Student: How does a binder cover a surface where greasy side chains lie among charged ones, without burying a charge that has no partner? The target is the MGS-like domain of the carbamoyl phosphate synthase large chain from Thermotoga neapolitana.

Its sequence is: NPLPTEGAILATIADKDKRDAIPLLAHLADMGFEIYATKGTAKALQSHGVDVKVVPKVGEGRPDVIDLLEQGKISLVVITQSSDEPSLVAVSHGKDPFKVEGRRTVGYMIRTTALKRKIPYLTTVEALRAAVAAIRKMKRGSIVKVRKLTDTWKM

The starting minibinder, with 91 residues, is: SSLSFLYAIVALYIAYGQGETQAEIIEDVSGENAKEIKKLLKDYIKQAKKTKKQVQKALKKNGDVDFSEKELKKSLKKLDKLRDKILEKLN

This is the structural model for those sequences.
Amino acid sequence: NPLPTEGAILATIADKDKRDAIPLLAHLADMGFEIYATKGTAKALQSHGVDVKVVPKVGEGRPDVIDLLEQGKISLVVITQSSDEPSLVAVSHGKDPFKVEGRRTVGYMIRTTALKRKIPYLTTVEALRAAVAAIRKMKRGSIVKVRKLTDTWKM
Amino acid sequence: SSLSFLYAIVALYIAYGQGETQAEIIEDVSGENAKEIKKLLKDYIKQAKKTKKQVQKALKKNGDVDFSEKELKKSLKKLDKLRDKILEKLN
Repeated sequence: NPLPTEGAILATIADKDKRDAIPLLAHLADMGFEIYATKGTAKALQSHGVDVKVVPKVGEGRPDVIDLLEQGKISLVVITQSSDEPSLVAVSHGKDPFKVEGRRTVGYMIRTTALKRKIPYLTTVEALRAAVAAIRKMKRGSIVKVRKLTDTWKM
Repeated sequence: SSLSFLYAIVALYIAYGQGETQAEIIEDVSGENAKEIKKLLKDYIKQAKKTKKQVQKALKKNGDVDFSEKELKKSLKKLDKLRDKILEKLN
């Protein structure tokens, strides 16, 4: 089972994704999940009426996002990036080095920590939407149209 | 049945993100293990694409869910094993 039905979610959402992602995270909160988020994401969630715990980024205080992942309290990570994903891969292949800051960013540390700890993480709004649908069906027995969710896979 | 397909979809989204993160980690790896790890990642991507096609086929037929579910679970378990091998060699 790749998805938890309860527990805590760590969320850090790029500004471009907040309009679509915040309501989805609100649905998870309504289903009983505790939400932890970095400052900007937490502010957006609070403005949407969501009870959220603010978590410092690495270097901004403790316990920070990495400490939280290491404590084993996080069941699911939702993390989207401010720039497109190909930019990080392209930098790894020697393209634009000024986009390389992703390797030293909190985002890279979160994803690598979650991967090594086997904590599931979602990196796109589409993945988050699918997860919300799955969890909602588990808790309420609702039928969900799955076909539209897979139409976004164009890699 | 239909819940199992929804889980498979989410598992595939997670697997693609994990593949992306593994690719980022591997770009920093040098030495003799790099070739082996890159081969494992290629196998991971190939399996993920195969699993995606299985999900898409199952959605189009809208029918033999139990049969498709077994194959999807097997494919997802193979992805987990490949990921575990990659992480083991990175340690």

Tutor: We can approach that by comparing each candidate with the template, meaning the best design so far. Every structure and every mutation's effect here is inferred from computation, not measured. Initially, the binder lays its first helix across the site, with some help from its third.

Student: True or false: changing the binder's threonine 21 to isoleucine would outperform the template.

Tutor: False, it is predicted to bind far worse. Thr21, in the first helix, hydrogen-bonds to the target's Arg111 and Tyr121 and rests against its Thr112 and Leu115. Isoleucine is larger and has no hydroxyl, which may explain why no reliable bound arrangement emerges.

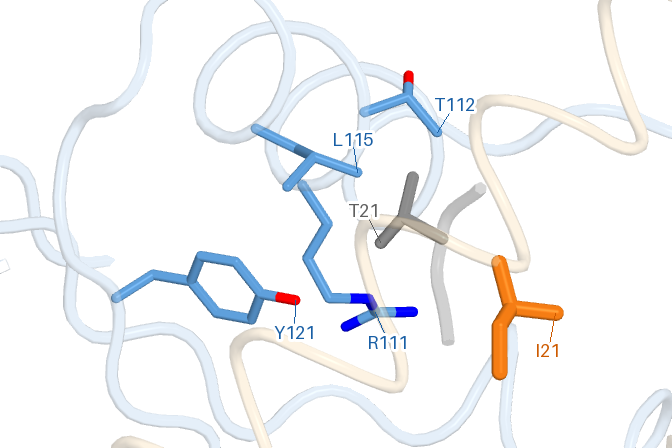
Threonine 21 to isoleucine, with the old side chain gray, the new one orange, and target residues Arg111, Thr112, Leu115 and Tyr121 blue. Each close-up shows one of several predicted models, with close polar atoms joined by dashes; some don't hold up in repeat predictions, and the text doesn't count them.

Student: What is the expected outcome of leucine 6 to aspartate?

Tutor: Binding is likely to be badly impaired. This first-helix leucine covers the target's Ala133 and Ala134. The candidate cannot be placed with confidence, plausibly because alanines offer a carboxylate nothing in return for shedding its water.

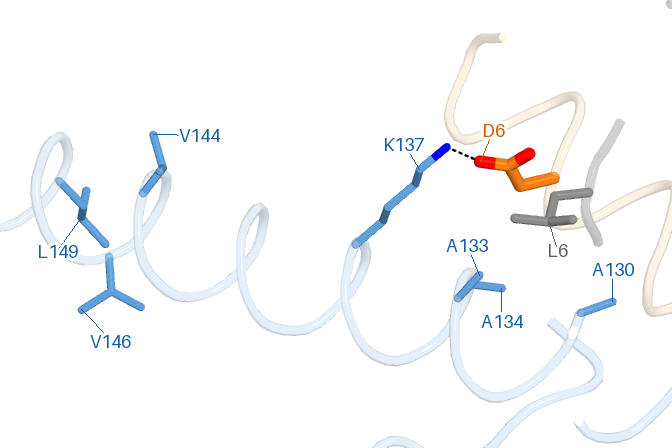
Leucine 6 to aspartate, near target residues including Ala133, Ala134 and Lys137.

Student: If built, would glutamine 18 to isoleucine beat the template?

Tutor: Probably not; it is expected to fall far short. Gln18, in the first helix, lies against the target's Leu115 and Tyr121. With isoleucine the complex becomes uncertain. Perhaps a side chain branched near the backbone cannot fit where flexible glutamine does.

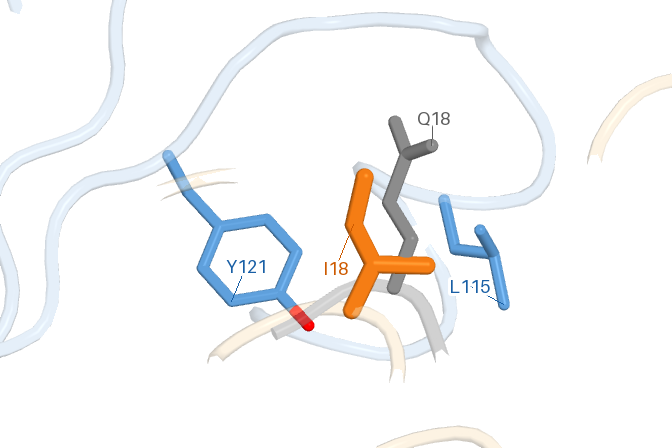
Glutamine 18 to isoleucine, with target Leu115 and Tyr121.

Student: Evaluate leucine 87 to phenylalanine against the template.

Tutor: It is predicted to underperform by a wide margin. Leu87 reaches from the third helix to the target's Leu115. A rigid ring may be too bulky there, though there is no dependable structure to check. The starting design remains the template.

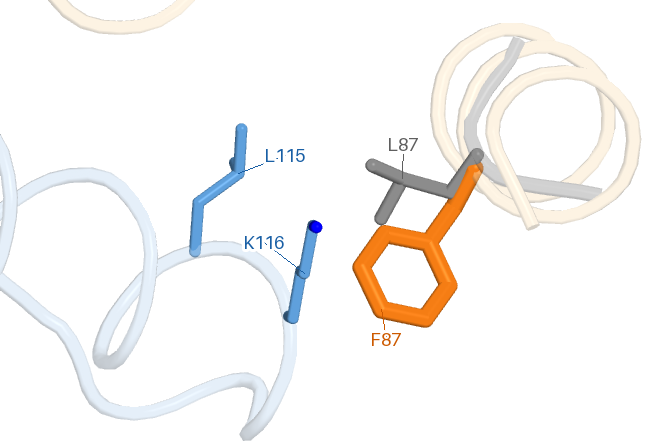
Leucine 87 to phenylalanine, laid onto the earlier design's pose, with target Leu115 and Lys116.

Student: Is tyrosine 13 to lysine likely to make the binder stickier?

Tutor: Yes, it is predicted to be stickier, and becomes the template. In the first helix, Tyr13 touches the target's Glu126 and Ala127, whereas lysine touches its Ala127 and Ala130. The binder moves, bringing its Ile14 against target Pro120 and breaking the hydrogen bond from its Ser2 to target Lys137. Lysine's slender chain may let the helix settle better; no salt bridge appears.

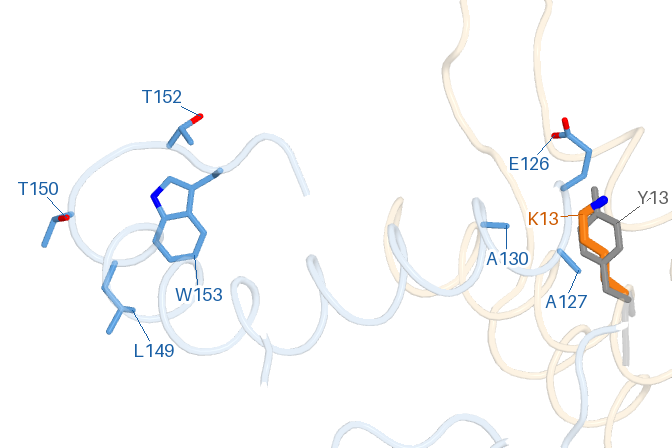
Tyrosine 13 to lysine, near target residues including Glu126, Ala127, Ala130 and Trp153.

Student: True or false: serine 2 to leucine would outperform this template.

Tutor: False, its modelled binding is much worse. Ser2, at the start of the first helix, now only grazes the target's Lys137. Leucine makes fuller contact with that lysine, and the binder shifts. The added contact does not explain the loss.

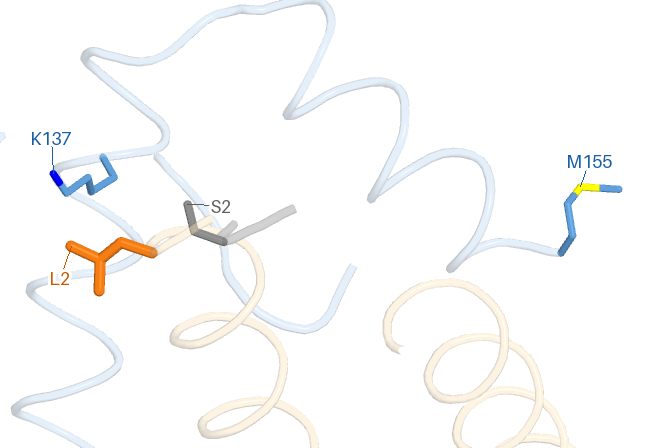
Serine 2 to leucine, with target Lys137 and Met155.

Student: Report the expected outcome of isoleucine 14 to methionine.

Tutor: Binding is likely to be severely impaired, so Ile14 stays. From the first helix it contacts the target's Pro120 and Leu122. Methionine is also nonpolar, but longer and more flexible, and this candidate yields no trustworthy complex to reveal the cause.

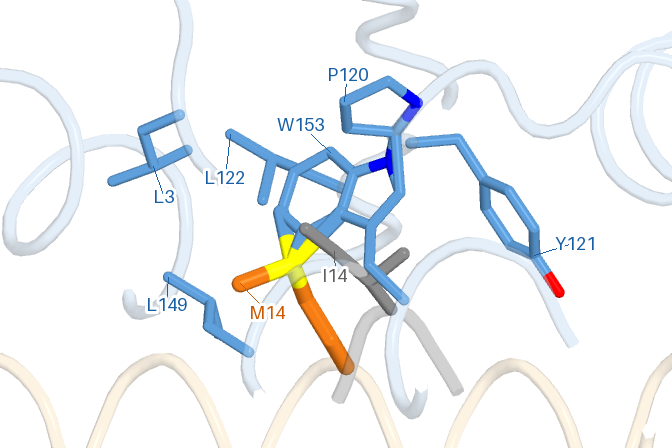
Isoleucine 14 to methionine, near target residues including Pro120, Tyr121 and Leu122.

Student: Would serine 1 to valine beat the template?

Tutor: Probably not; it is predicted to fall short. Ser1, at the binder's loose tip, has no lasting partner. Valine gains a backbone hydrogen bond to the target's Lys137, so the contacts leave the decline unexplained.

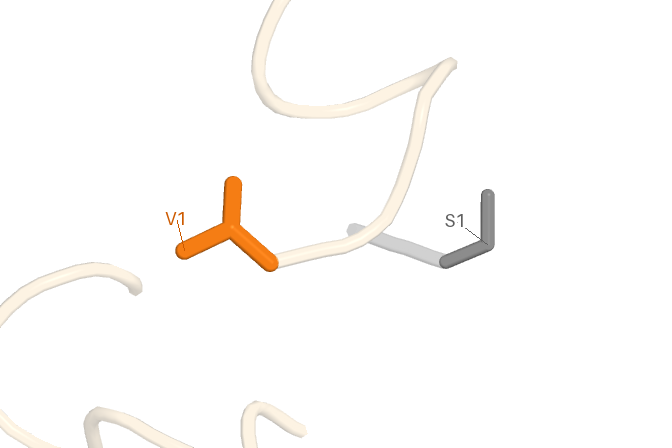
Serine 1 to valine, with the old binder laid onto the new pose and no target residue close enough to draw.

Student: How does glutamine 22 to phenylalanine compare with the template?

Tutor: It is expected to outperform it, and is carried forward with Lys13. Gln22, in the first helix, scarcely reaches the target's Leu115. Phenylalanine settles against that leucine as the binder repositions, probably shielding more nonpolar surface from water.

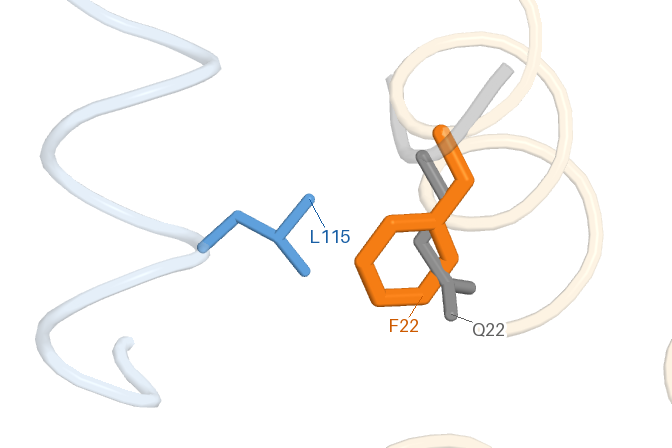
Glutamine 22 to phenylalanine, with target Leu115 and the old binder laid onto the new pose.

Student: Is threonine 21 to glutamine likely to tighten binding?

Tutor: No, predicted binding is far weaker, with no convincing placement. The template's Thr21 still hydrogen-bonds to target Arg111 and Tyr121. Since polar glutamine and nonpolar isoleucine both do poorly, this spot seems to need threonine's small size, its hydroxyl, or both.

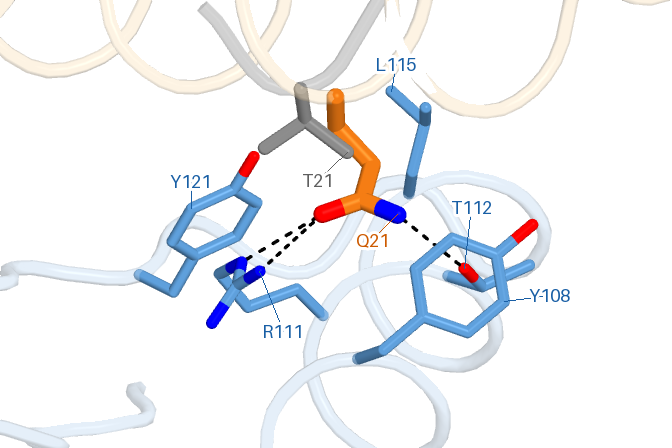
Threonine 21 to glutamine, with target Tyr108, Arg111, Thr112, Leu115 and Tyr121.

Student: True or false: isoleucine 14 to methionine would outperform the current template.

Tutor: True, it is predicted to bind better, and joins the template. Here Ile14 touches only the target's Leu122, while methionine also reaches its Pro120. The binder shifts, and its Leu6 loses target Lys137, its Lys13 loses target Ala130, and its Thr21 loses the hydrogen bond to target Arg111. Only Phe22 distinguishes this candidate from the earlier methionine one, so the placement it brings may suit a longer side chain.

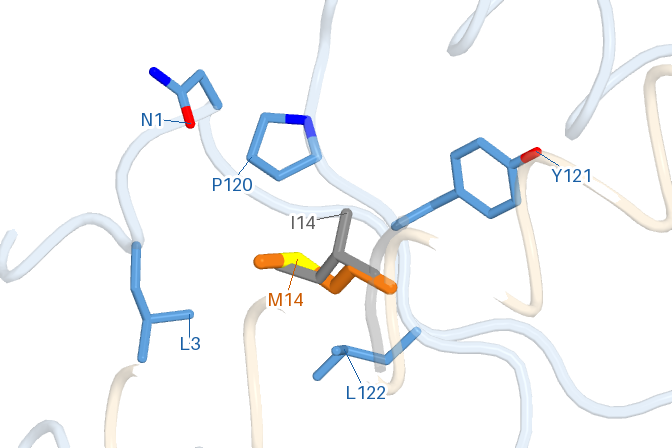
Isoleucine 14 to methionine, with target Asn1, Leu3, Pro120, Tyr121 and Leu122.

Student: What should we expect from aspartate 80 to serine?

Tutor: Binding is likely to be comparable, and the template stands. Asp80, in the third helix, just brushes the target's Asn1, and serine has no consistent contact. The binder's Tyr7 picks up target Met138, without evident benefit.

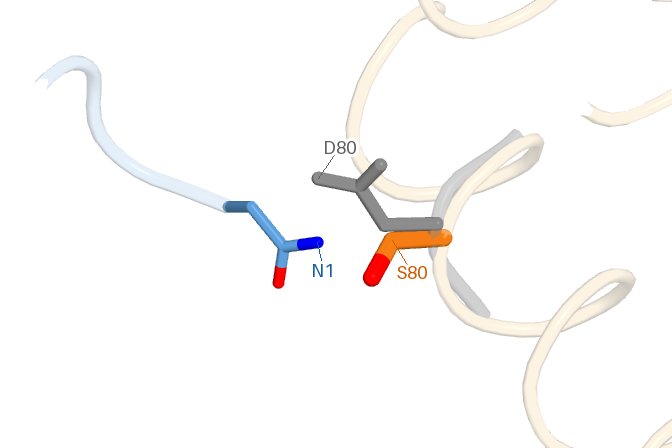
Aspartate 80 to serine, with target Asn1.

Student: If built, would methionine 14 to tyrosine beat the template?

Tutor: Probably not; its computed binding is far worse. Tyrosine keeps the target's Pro120 and adds its Pro2 and Tyr121, but loses its Leu122. The stiff ring may be unable to follow methionine's path to that leucine.

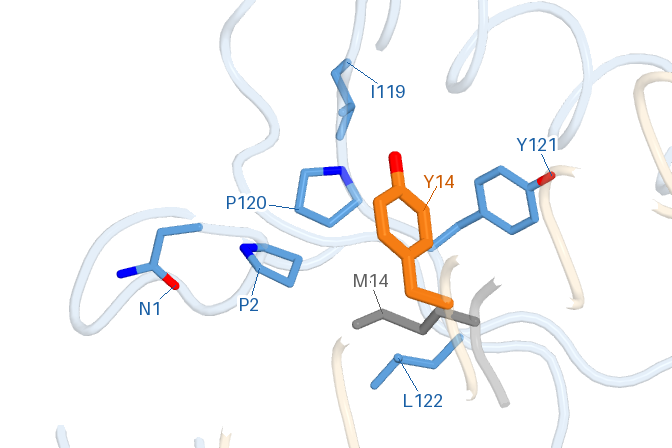
Methionine 14 to tyrosine, near target residues including Pro2, Pro120, Tyr121 and Leu122.

Student: Evaluate serine 1 to glycine.

Tutor: It probably matches the template, and is not kept. Neither residue holds on to the target, so extra flexibility at this tip seems to matter little.

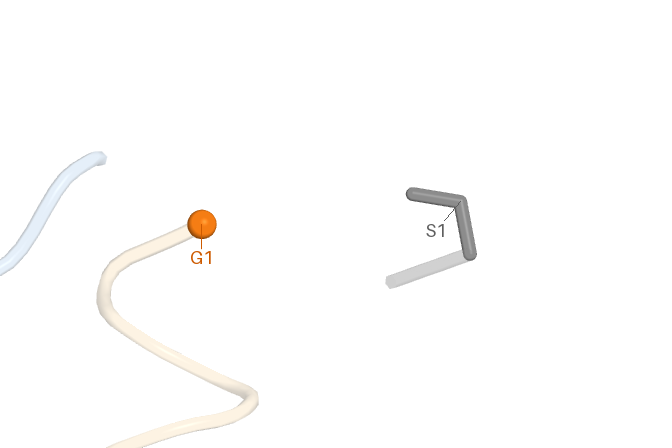
Serine 1 to glycine, with the old binder laid onto the new pose and no target residue near enough to show.

Student: Is tyrosine 7 to leucine likely to make the binder stickier?

Tutor: Yes, it is predicted to be stickier, and is kept. Tyr7, in the first helix, hydrogen-bonds to the backbone of target Asn1 and touches target Pro2 and Leu3. Leucine meets target Met138 instead. The binder shifts, and its Phe5, Ile9 and Lys13 gain the target's Val146, Thr150 and Ala130, respectively. The smaller side chain may allow more of the helix to engage.

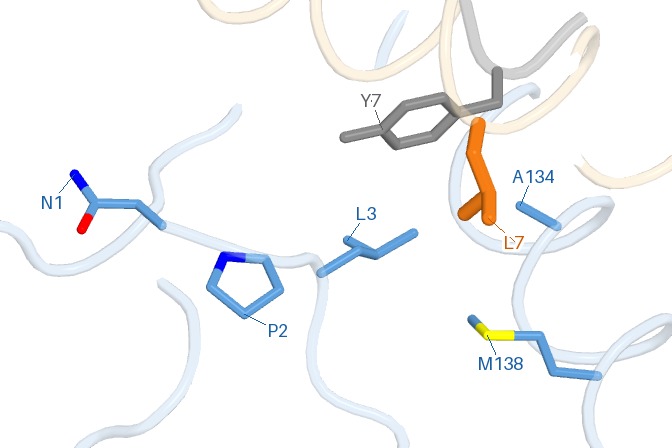
Tyrosine 7 to leucine, with target Asn1, Pro2, Leu3, Ala134 and Met138.

Student: Which design comes out best overall?

Tutor: The one combining tyrosine 13 to lysine, glutamine 22 to phenylalanine, isoleucine 14 to methionine and tyrosine 7 to leucine. Its interface is confidently modelled, and its predicted binding is far better than the starting design's.

Its sequence is: SSLSFLLAIVALKMAYGQGETFAEIIEDVSGENAKEIKKLLKDYIKQAKKTKKQVQKALKKNGDVDFSEKELKKSLKKLDKLRDKILEKLN

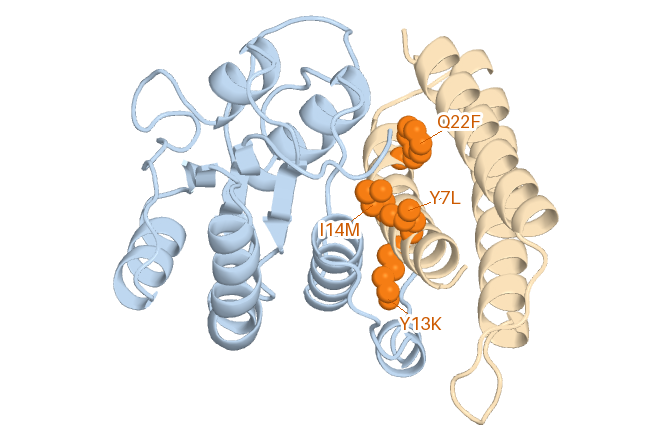
The final complex, with the target pale blue, the binder pale orange, and side chains that differ from the start as orange spheres.

Student: So what does this target want from a binder?

Tutor: The predictions favor a helix with a largely nonpolar face. The binder's Leu6 and Val10 cover the target's alanines between 130 and 134, its Leu7 meets target Met138, and its Met14 spans target Pro120 and Leu122. The binder's Gln18, Thr21, Phe22 and Leu87 gather around target Leu115.

Polar groups have specific partners. The binder's Thr21 hydrogen-bonds to target Tyr121, and its Lys13 ends up bonding to the backbone of target Leu149 and Thr152. Its Glu24, Asp28 and Asp84 pair with the target's Arg111, Arg104 and Lys118, though no mutation tests those salt bridges.

In the binder, the predictions argue against aspartate at 6, isoleucine at 18, larger replacements for Thr21, rings at 14 or 87, and greasier residues at 1 and 2. They favor fit over sheer hydrophobicity, and that fit depends on context: methionine at 14 is favored with Phe22 present and strongly disfavored without it.